# A nanobody against a Verrucomicrobiota phosphocarrier protein

The target was a phosphocarrier protein from Verrucomicrobiota.

Target sequence: MSIQKELTIRNKMGMHARPAAQFVKRASKYQCDVWVEKDDEPVNGKSIMGLMMLAAGRGETIKIIADGSDAEAAVADLEELVTSGFGDSE

Starting nanobody, numbered sequentially along the chain: EVQLVESGGGLVQAGGSLRLSCVASGINANTDRMAWYRQPPGNERDWVATILDERIVYADSVKGRFTVSRDNAKNTLYLQMNSLEPEDTATYYCWDISNDIWGQGTLVTVSS

Predicted complex (target, then binder):
Amino acid sequence: MSIQKELTIRNKMGMHARPAAQFVKRASKYQCDVWVEKDDEPVNGKSIMGLMMLAAGRGETIKIIADGSDAEAAVADLEELVTSGFGDSE
Amino acid sequence: EVQLVESGGGLVQAGGSLRLSCVASGINANTDRMAWYRQPPGNERDWVATILDERIVYADSVKGRFTVSRDNAKNTLYLQMNSLEPEDTATYYCWDISNDIWGQGTLVTVSS
């Protein structure tokens, strides 16, 4: 089962090391595959290095792509993280 | 540490209902971010439903038949299963997502 969701980065610093680690921690708990795409270039959503390579900044759009039995749950959890700005006060 | 105990499983005929419970205990136990999974005999563990604070998400195969609820005062997560079918036969597990802790499981058998 494949689920896709486009989200906008809201935090001031964007997808830097700490947000990437938070994303990976949540994504890695699910059985499904998780990919994150910016400008049609997908990276492994369970890889901190992969996510940092996106260089996704505030106001930029990313697409979360999940494939597996719990993909819908994974996307719901990760959407909450991204839309909250990764817990950043900005 | 958090421990999870499922109960309420048993033998039921097709079309019947069961209510499963998952009790969370231990320091900082809560039911804020939890899930139900099931493992049919001889198969991999499969997702059933997830609660994330106020949001509940269900697998397509159980939508309309299964309902997740919780009682925060008792640190208990529930799964109400209605209109059961033989393919719902499985060991049902609860999962504490934040702590990455699984329960021991409760067996549900649905006969035709």

All structures and effects on binding described here were predicted computationally, and none was measured at the bench.

## CDR3

The first mutant carried S98D in the nanobody's CDR3. The starting design had no reliable placement on the target, so S98 had no contacts to speak of. With S98D, predicted binding rose sharply, and this became the best design so far. The complex now took a definite shape, with a backbone hydrogen bond between D98 and target K29. An acidic residue may suit the neighborhood of that lysine, although no salt bridge appeared and one hydrogen bond hardly explains so large a change.

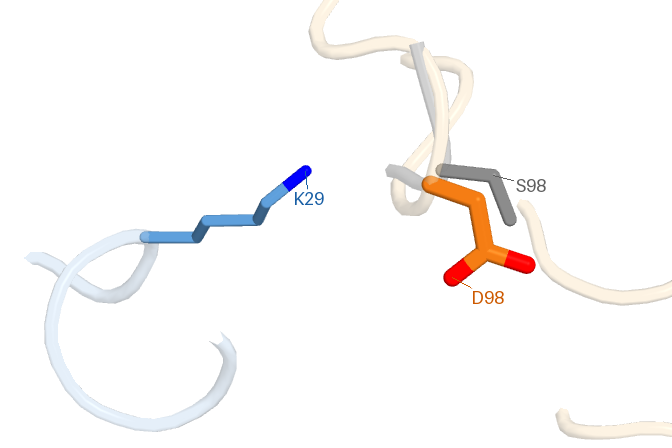
S98D beside target K29, with the old side chain in gray, the new one in orange and target residues in blue. Dashes in these pictures mark polar contacts in a single prediction; some don't hold up in repeat predictions, and the text doesn't count them.

## CDR1 and CDR2 around target D77 and E80

L52M changed a CDR2 leucine that lay against A76, D77 and E80 on a target helix. Compared with the best design so far, the computed outcome was strongly negative. The mutant had no dependable binding position. Methionine is also hydrophobic, but it is longer and more flexible, so the site probably depended on leucine's compact, branched shape.

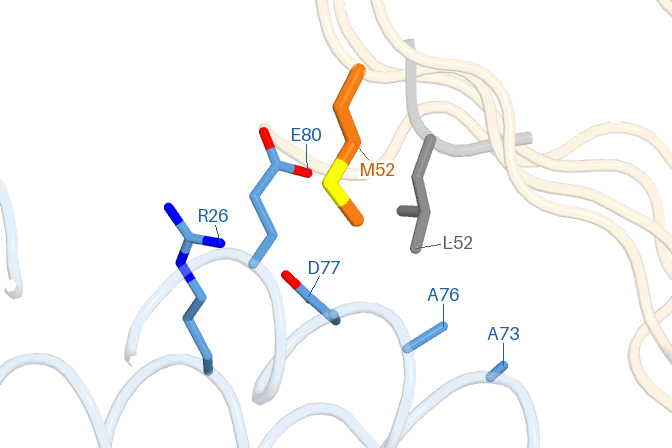
L52M with target R26, A73, A76, D77 and E80.

R33F replaced a CDR1 arginine that formed salt bridges with target D77 and E80 while sitting near the like charge of target R26. The replacement was predicted to be highly unfavorable, and the nanobody could no longer be placed with confidence. Phenylalanine cannot pair with carboxylates, and those pairings were presumably worth much more than any relief from repulsion by R26.

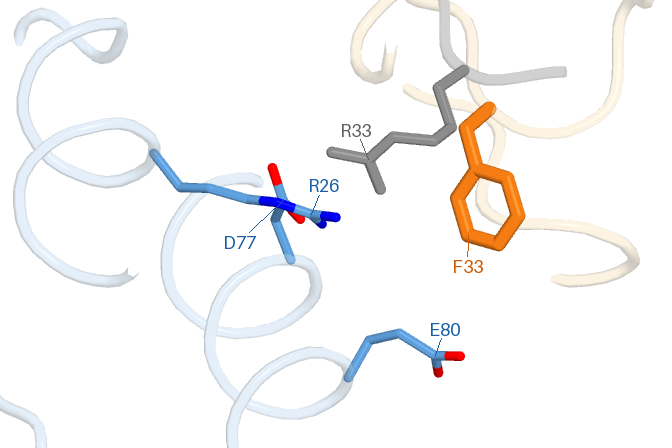
R33F with target R26, D77 and E80.

In CDR2, D53N altered an aspartate whose negative charge lay close to that of target E80. Predicted binding after D53N was stronger, and the replacement joined S98D in the best design so far. N53 only grazed E80, while elsewhere nanobody K63 gained a salt bridge to target E72. The likeliest reason for the gain was that asparagine removed a repulsion while keeping nearly the same size and shape.

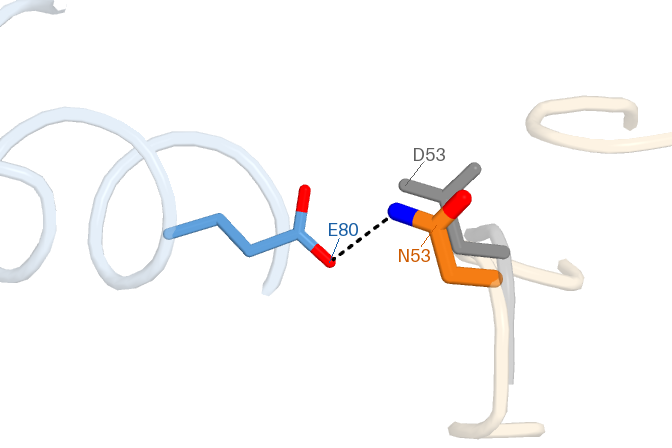
D53N beside target E80.

N28G removed a CDR1 side chain that had no consistent contact with the target. Modelled binding stayed about where it was, and the replacement was not kept. Glycine made no lasting contact either, which suggested that this part of the loop lay outside the interface.

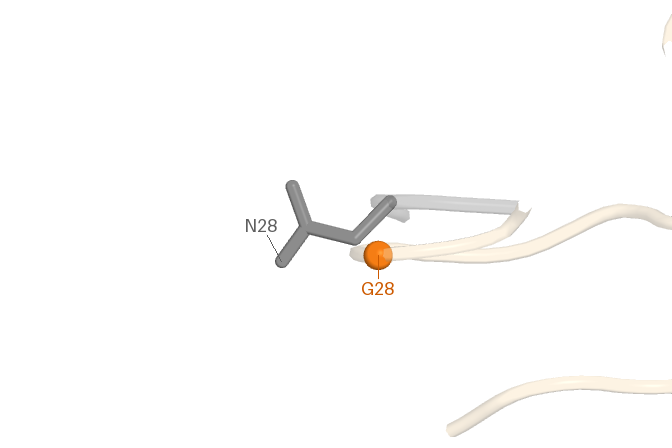
N28G, with no target residue near enough to be drawn.

## CDR2 along the target's E72 to E80 helix

R55S shortened a CDR2 arginine that rested on target A76 and formed a salt bridge with target E79. Against the best design so far, it came out worse in the prediction. S55 had no steady hold on the target, probably because serine has neither the reach to cover A76 nor the charge to pair with E79.

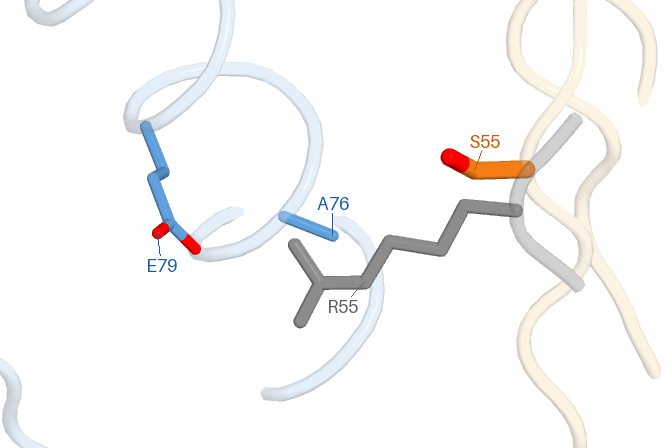
R55S with target A76 and E79.

L52G took away the nanobody side chain that sat on target A76, D77 and E80. The computed effect was very unfavorable, and no credible complex emerged. Glycine would leave that patch uncovered and loosen the loop. Taken with the methionine mutant, this suggested that the space had to be filled, and filled with a particular shape.

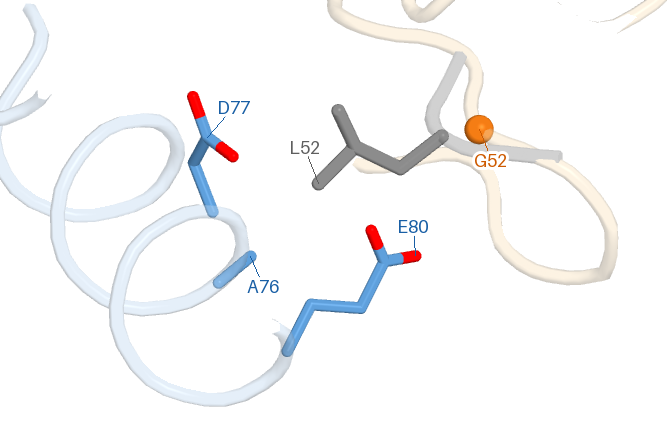
L52G laid onto the earlier design's pose, with target A76, D77 and E80.

R55L put a hydrophobic residue in place of the nanobody arginine that covered target A76 and paired with target E79. Binding was predicted to be weaker. L55 just brushed A76, and the salt bridge was gone. Since a small polar residue and a larger nonpolar one both fell short, arginine's combination of length and positive charge was probably what mattered.

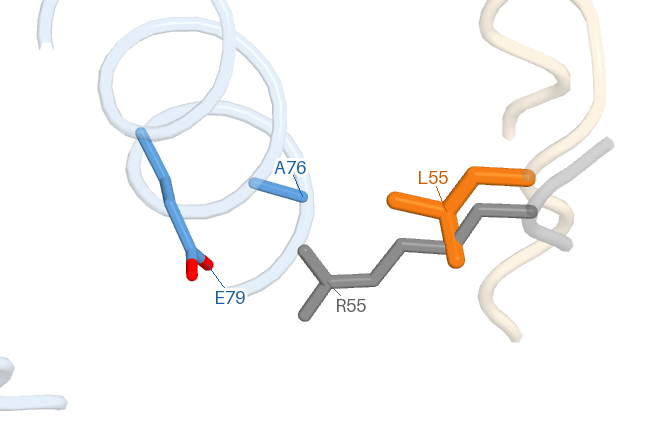
R55L with target A76 and E79.

V57L lengthened a CDR2 valine that packed against target A73. Predicted binding went up, and V57L was carried forward with S98D and D53N. L57 made light contact with target E72, A73 and A76, while the salt bridge from nanobody K63 to target E72 disappeared. Leucine may have spread more comfortably over the two alanines, but these contacts did not clearly account for the gain. The K63 pairing, at least, appeared dispensable.

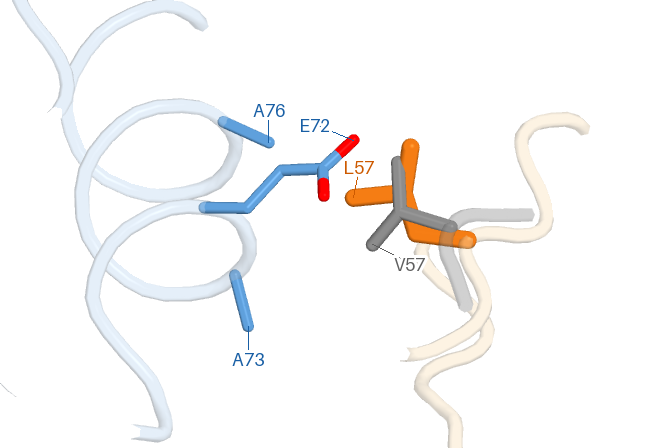
V57L with target E72, A73 and A76.

L52R introduced a positive charge where the nanobody's leucine lay across target A76, D77 and E80. Set against the best design so far, the computed result was far worse, with no trustworthy placement on the target. Two nearby carboxylates might seem to invite arginine, but its long, charged side chain presumably could not reproduce leucine's fit. It might also have crowded the positive charge of nanobody R33, which already engaged both acids.

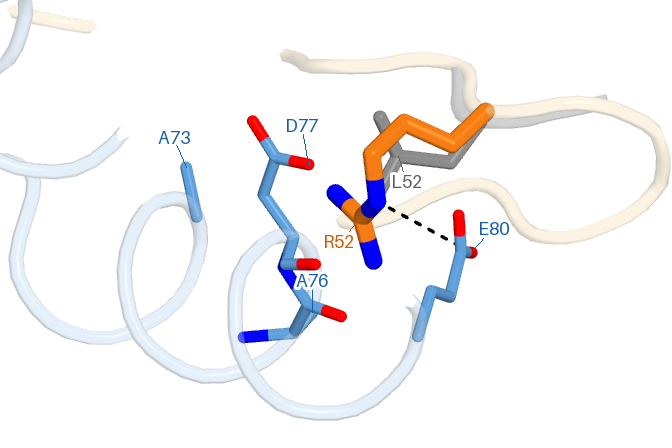
L52R with target A73, A76, D77 and E80.

T50D changed a CDR2 threonine that only skimmed target A73. The replacement proved strongly unfavorable in the model, and the mutant had no well-defined binding position. Although threonine contributed little direct contact, a carboxylate here would face an already acidic helix and might be partly shut off from water, both of which are usually costly.

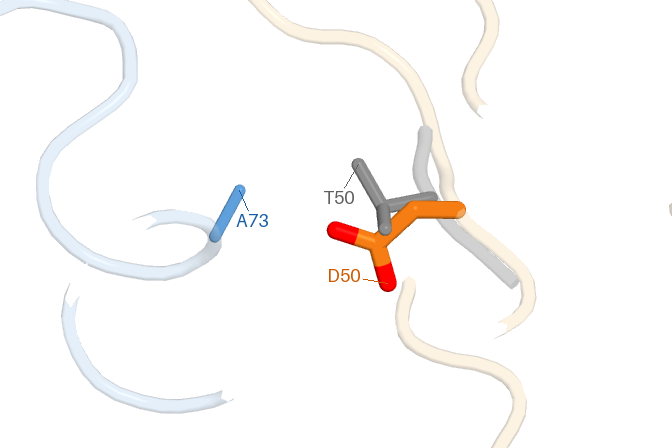
T50D beside target A73.

T50E placed a longer acidic side chain at the same nanobody position, where threonine lightly touched target A73. Predicted binding after T50E was much weaker. This mutant did yield a defined complex: E50 hydrogen-bonded to target Y30 and packed against target A73, and nanobody R33 gained packing against target R26. However, E50 also brought its charge close to target D77. An unwelcome negative charge would explain both replacements of T50, and here it apparently outweighed the added contacts.

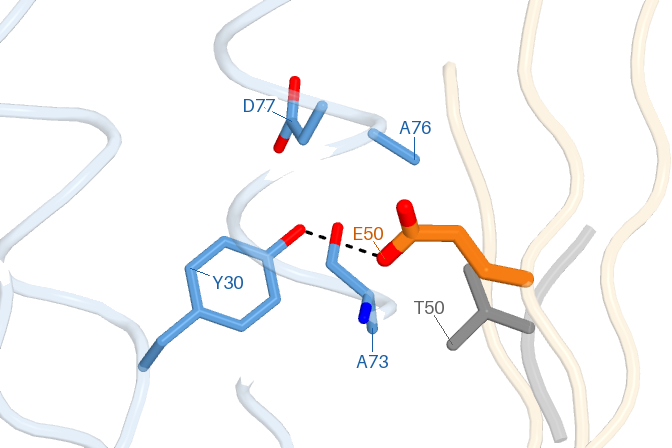
T50E with target Y30, A73, A76 and D77.

## The periphery of CDR1 and CDR2

N30S replaced a CDR1 asparagine that had no persistent contact with the target. Computed binding was essentially unchanged, so the best design so far kept N30. Serine did not engage the target either, and one small polar residue seemed as good as another there.

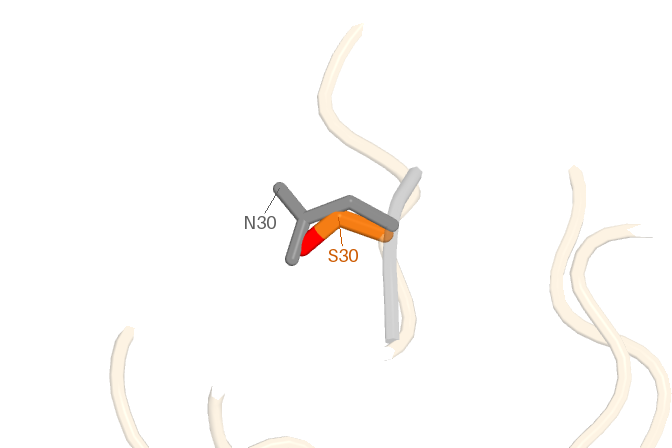
N30S, with no target residue within drawing range.

Y58F removed the hydroxyl from a CDR2 tyrosine that made marginal contact with target E72. Relative to the best design so far, the predicted outcome was roughly flat, and the replacement was not adopted. F58 touched E72 just as faintly, so the hydroxyl was probably doing little at the interface.

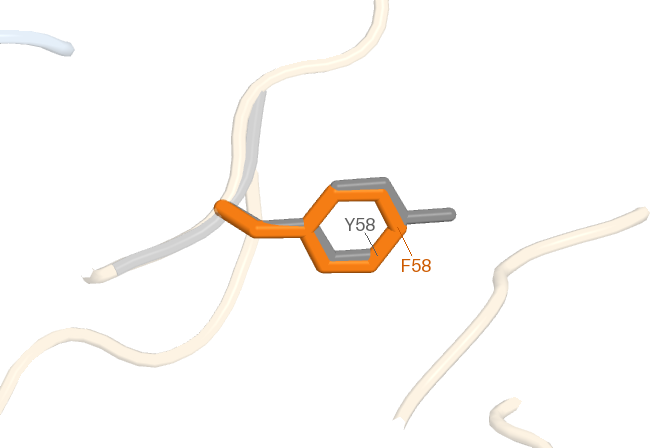
Y58F, with no target residue close enough to be shown.

## CDR1 facing target R26, D77 and E80

R33Y substituted tyrosine for the nanobody arginine that bridged to target D77 and E80 next to target R26. The predicted effect was severely unfavorable, and the model did not settle on a convincing complex. Tyrosine can donate a hydrogen bond, but a neutral hydroxyl was evidently a poor substitute for a charged group able to engage both acids.

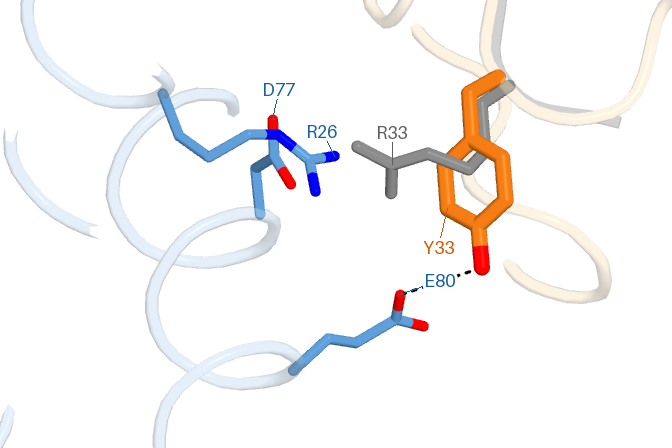
R33Y with target R26, D77 and E80.

R33L put an aliphatic side chain in place of the same arginine, with its salt bridges to target D77 and E80 and its proximity to target R26. Modelled binding after R33L was far weaker, again without a reliable placement. Leucine, phenylalanine and tyrosine differ in shape and polarity but all lack a positive charge, which pointed to the lost salt bridges as the common cause.

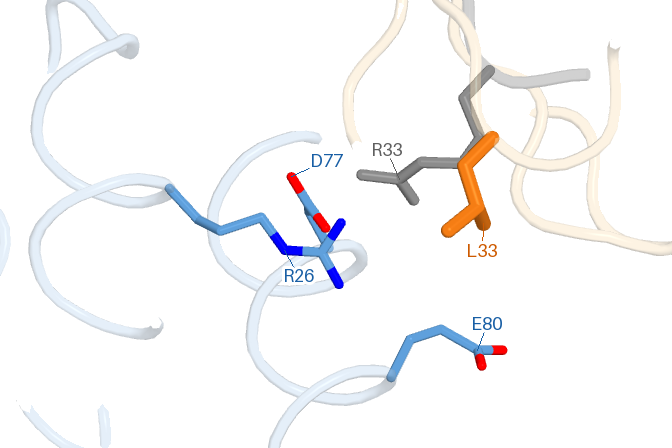
R33L with target R26, D77 and E80.

## The assembled interface

The best design overall carried S98D, D53N and V57L. It was predicted to bind far better than the starting nanobody, and its interface was modelled with confidence.

Final sequence: EVQLVESGGGLVQAGGSLRLSCVASGINANTDRMAWYRQPPGNERDWVATILNERILYADSVKGRFTVSRDNAKNTLYLQMNSLEPEDTATYYCWDIDNDIWGQGTLVTVSS

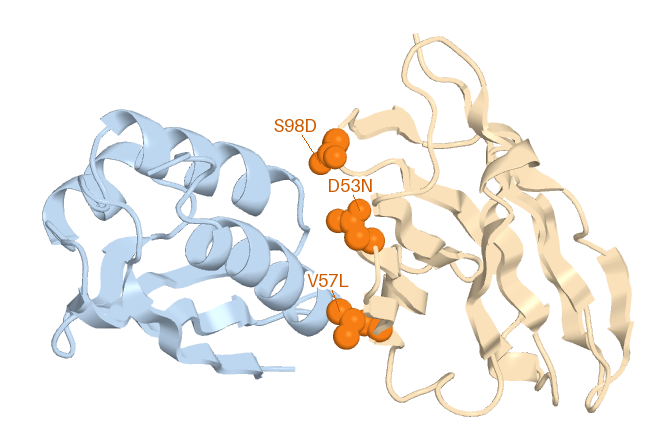
The whole final complex, with the target in pale blue, the nanobody in pale orange and the side chains that differ from the start as orange spheres.

The predictions favored a nanobody that met the target's acidic helix with positive charge and well-fitted hydrophobic side chains. On the nanobody, that meant arginine at 33 to pair with target D77 and E80, arginine at 55 to reach target E79, and leucine at 52 over target A76, D77 and E80. Neutral asparagine was preferred to aspartate at 53, and leucine to valine at 57.

At the neighboring patch around target K29, the predictions favored aspartate over serine at nanobody position 98. I97 and D98 of CDR3 made backbone hydrogen bonds with K29, D100 packed against it, and W95 lay on both K29 and target Y30. The framework contributed too: Y37 hydrogen-bonded to target D70, R45 made a backbone hydrogen bond with target Q31, and W47 covered target D70, E72 and A73. Apart from position 98, these residues were not varied, so their individual importance remained untested, as did the cost of nanobody D60 lying near target E72.

The predictions argued against acidic side chains at nanobody positions 50 and 53, against neutral replacements for either arginine, and against reshaping L52, even to another hydrophobic residue. The replacements tried at nanobody positions 28, 30 and 58 made little predicted difference.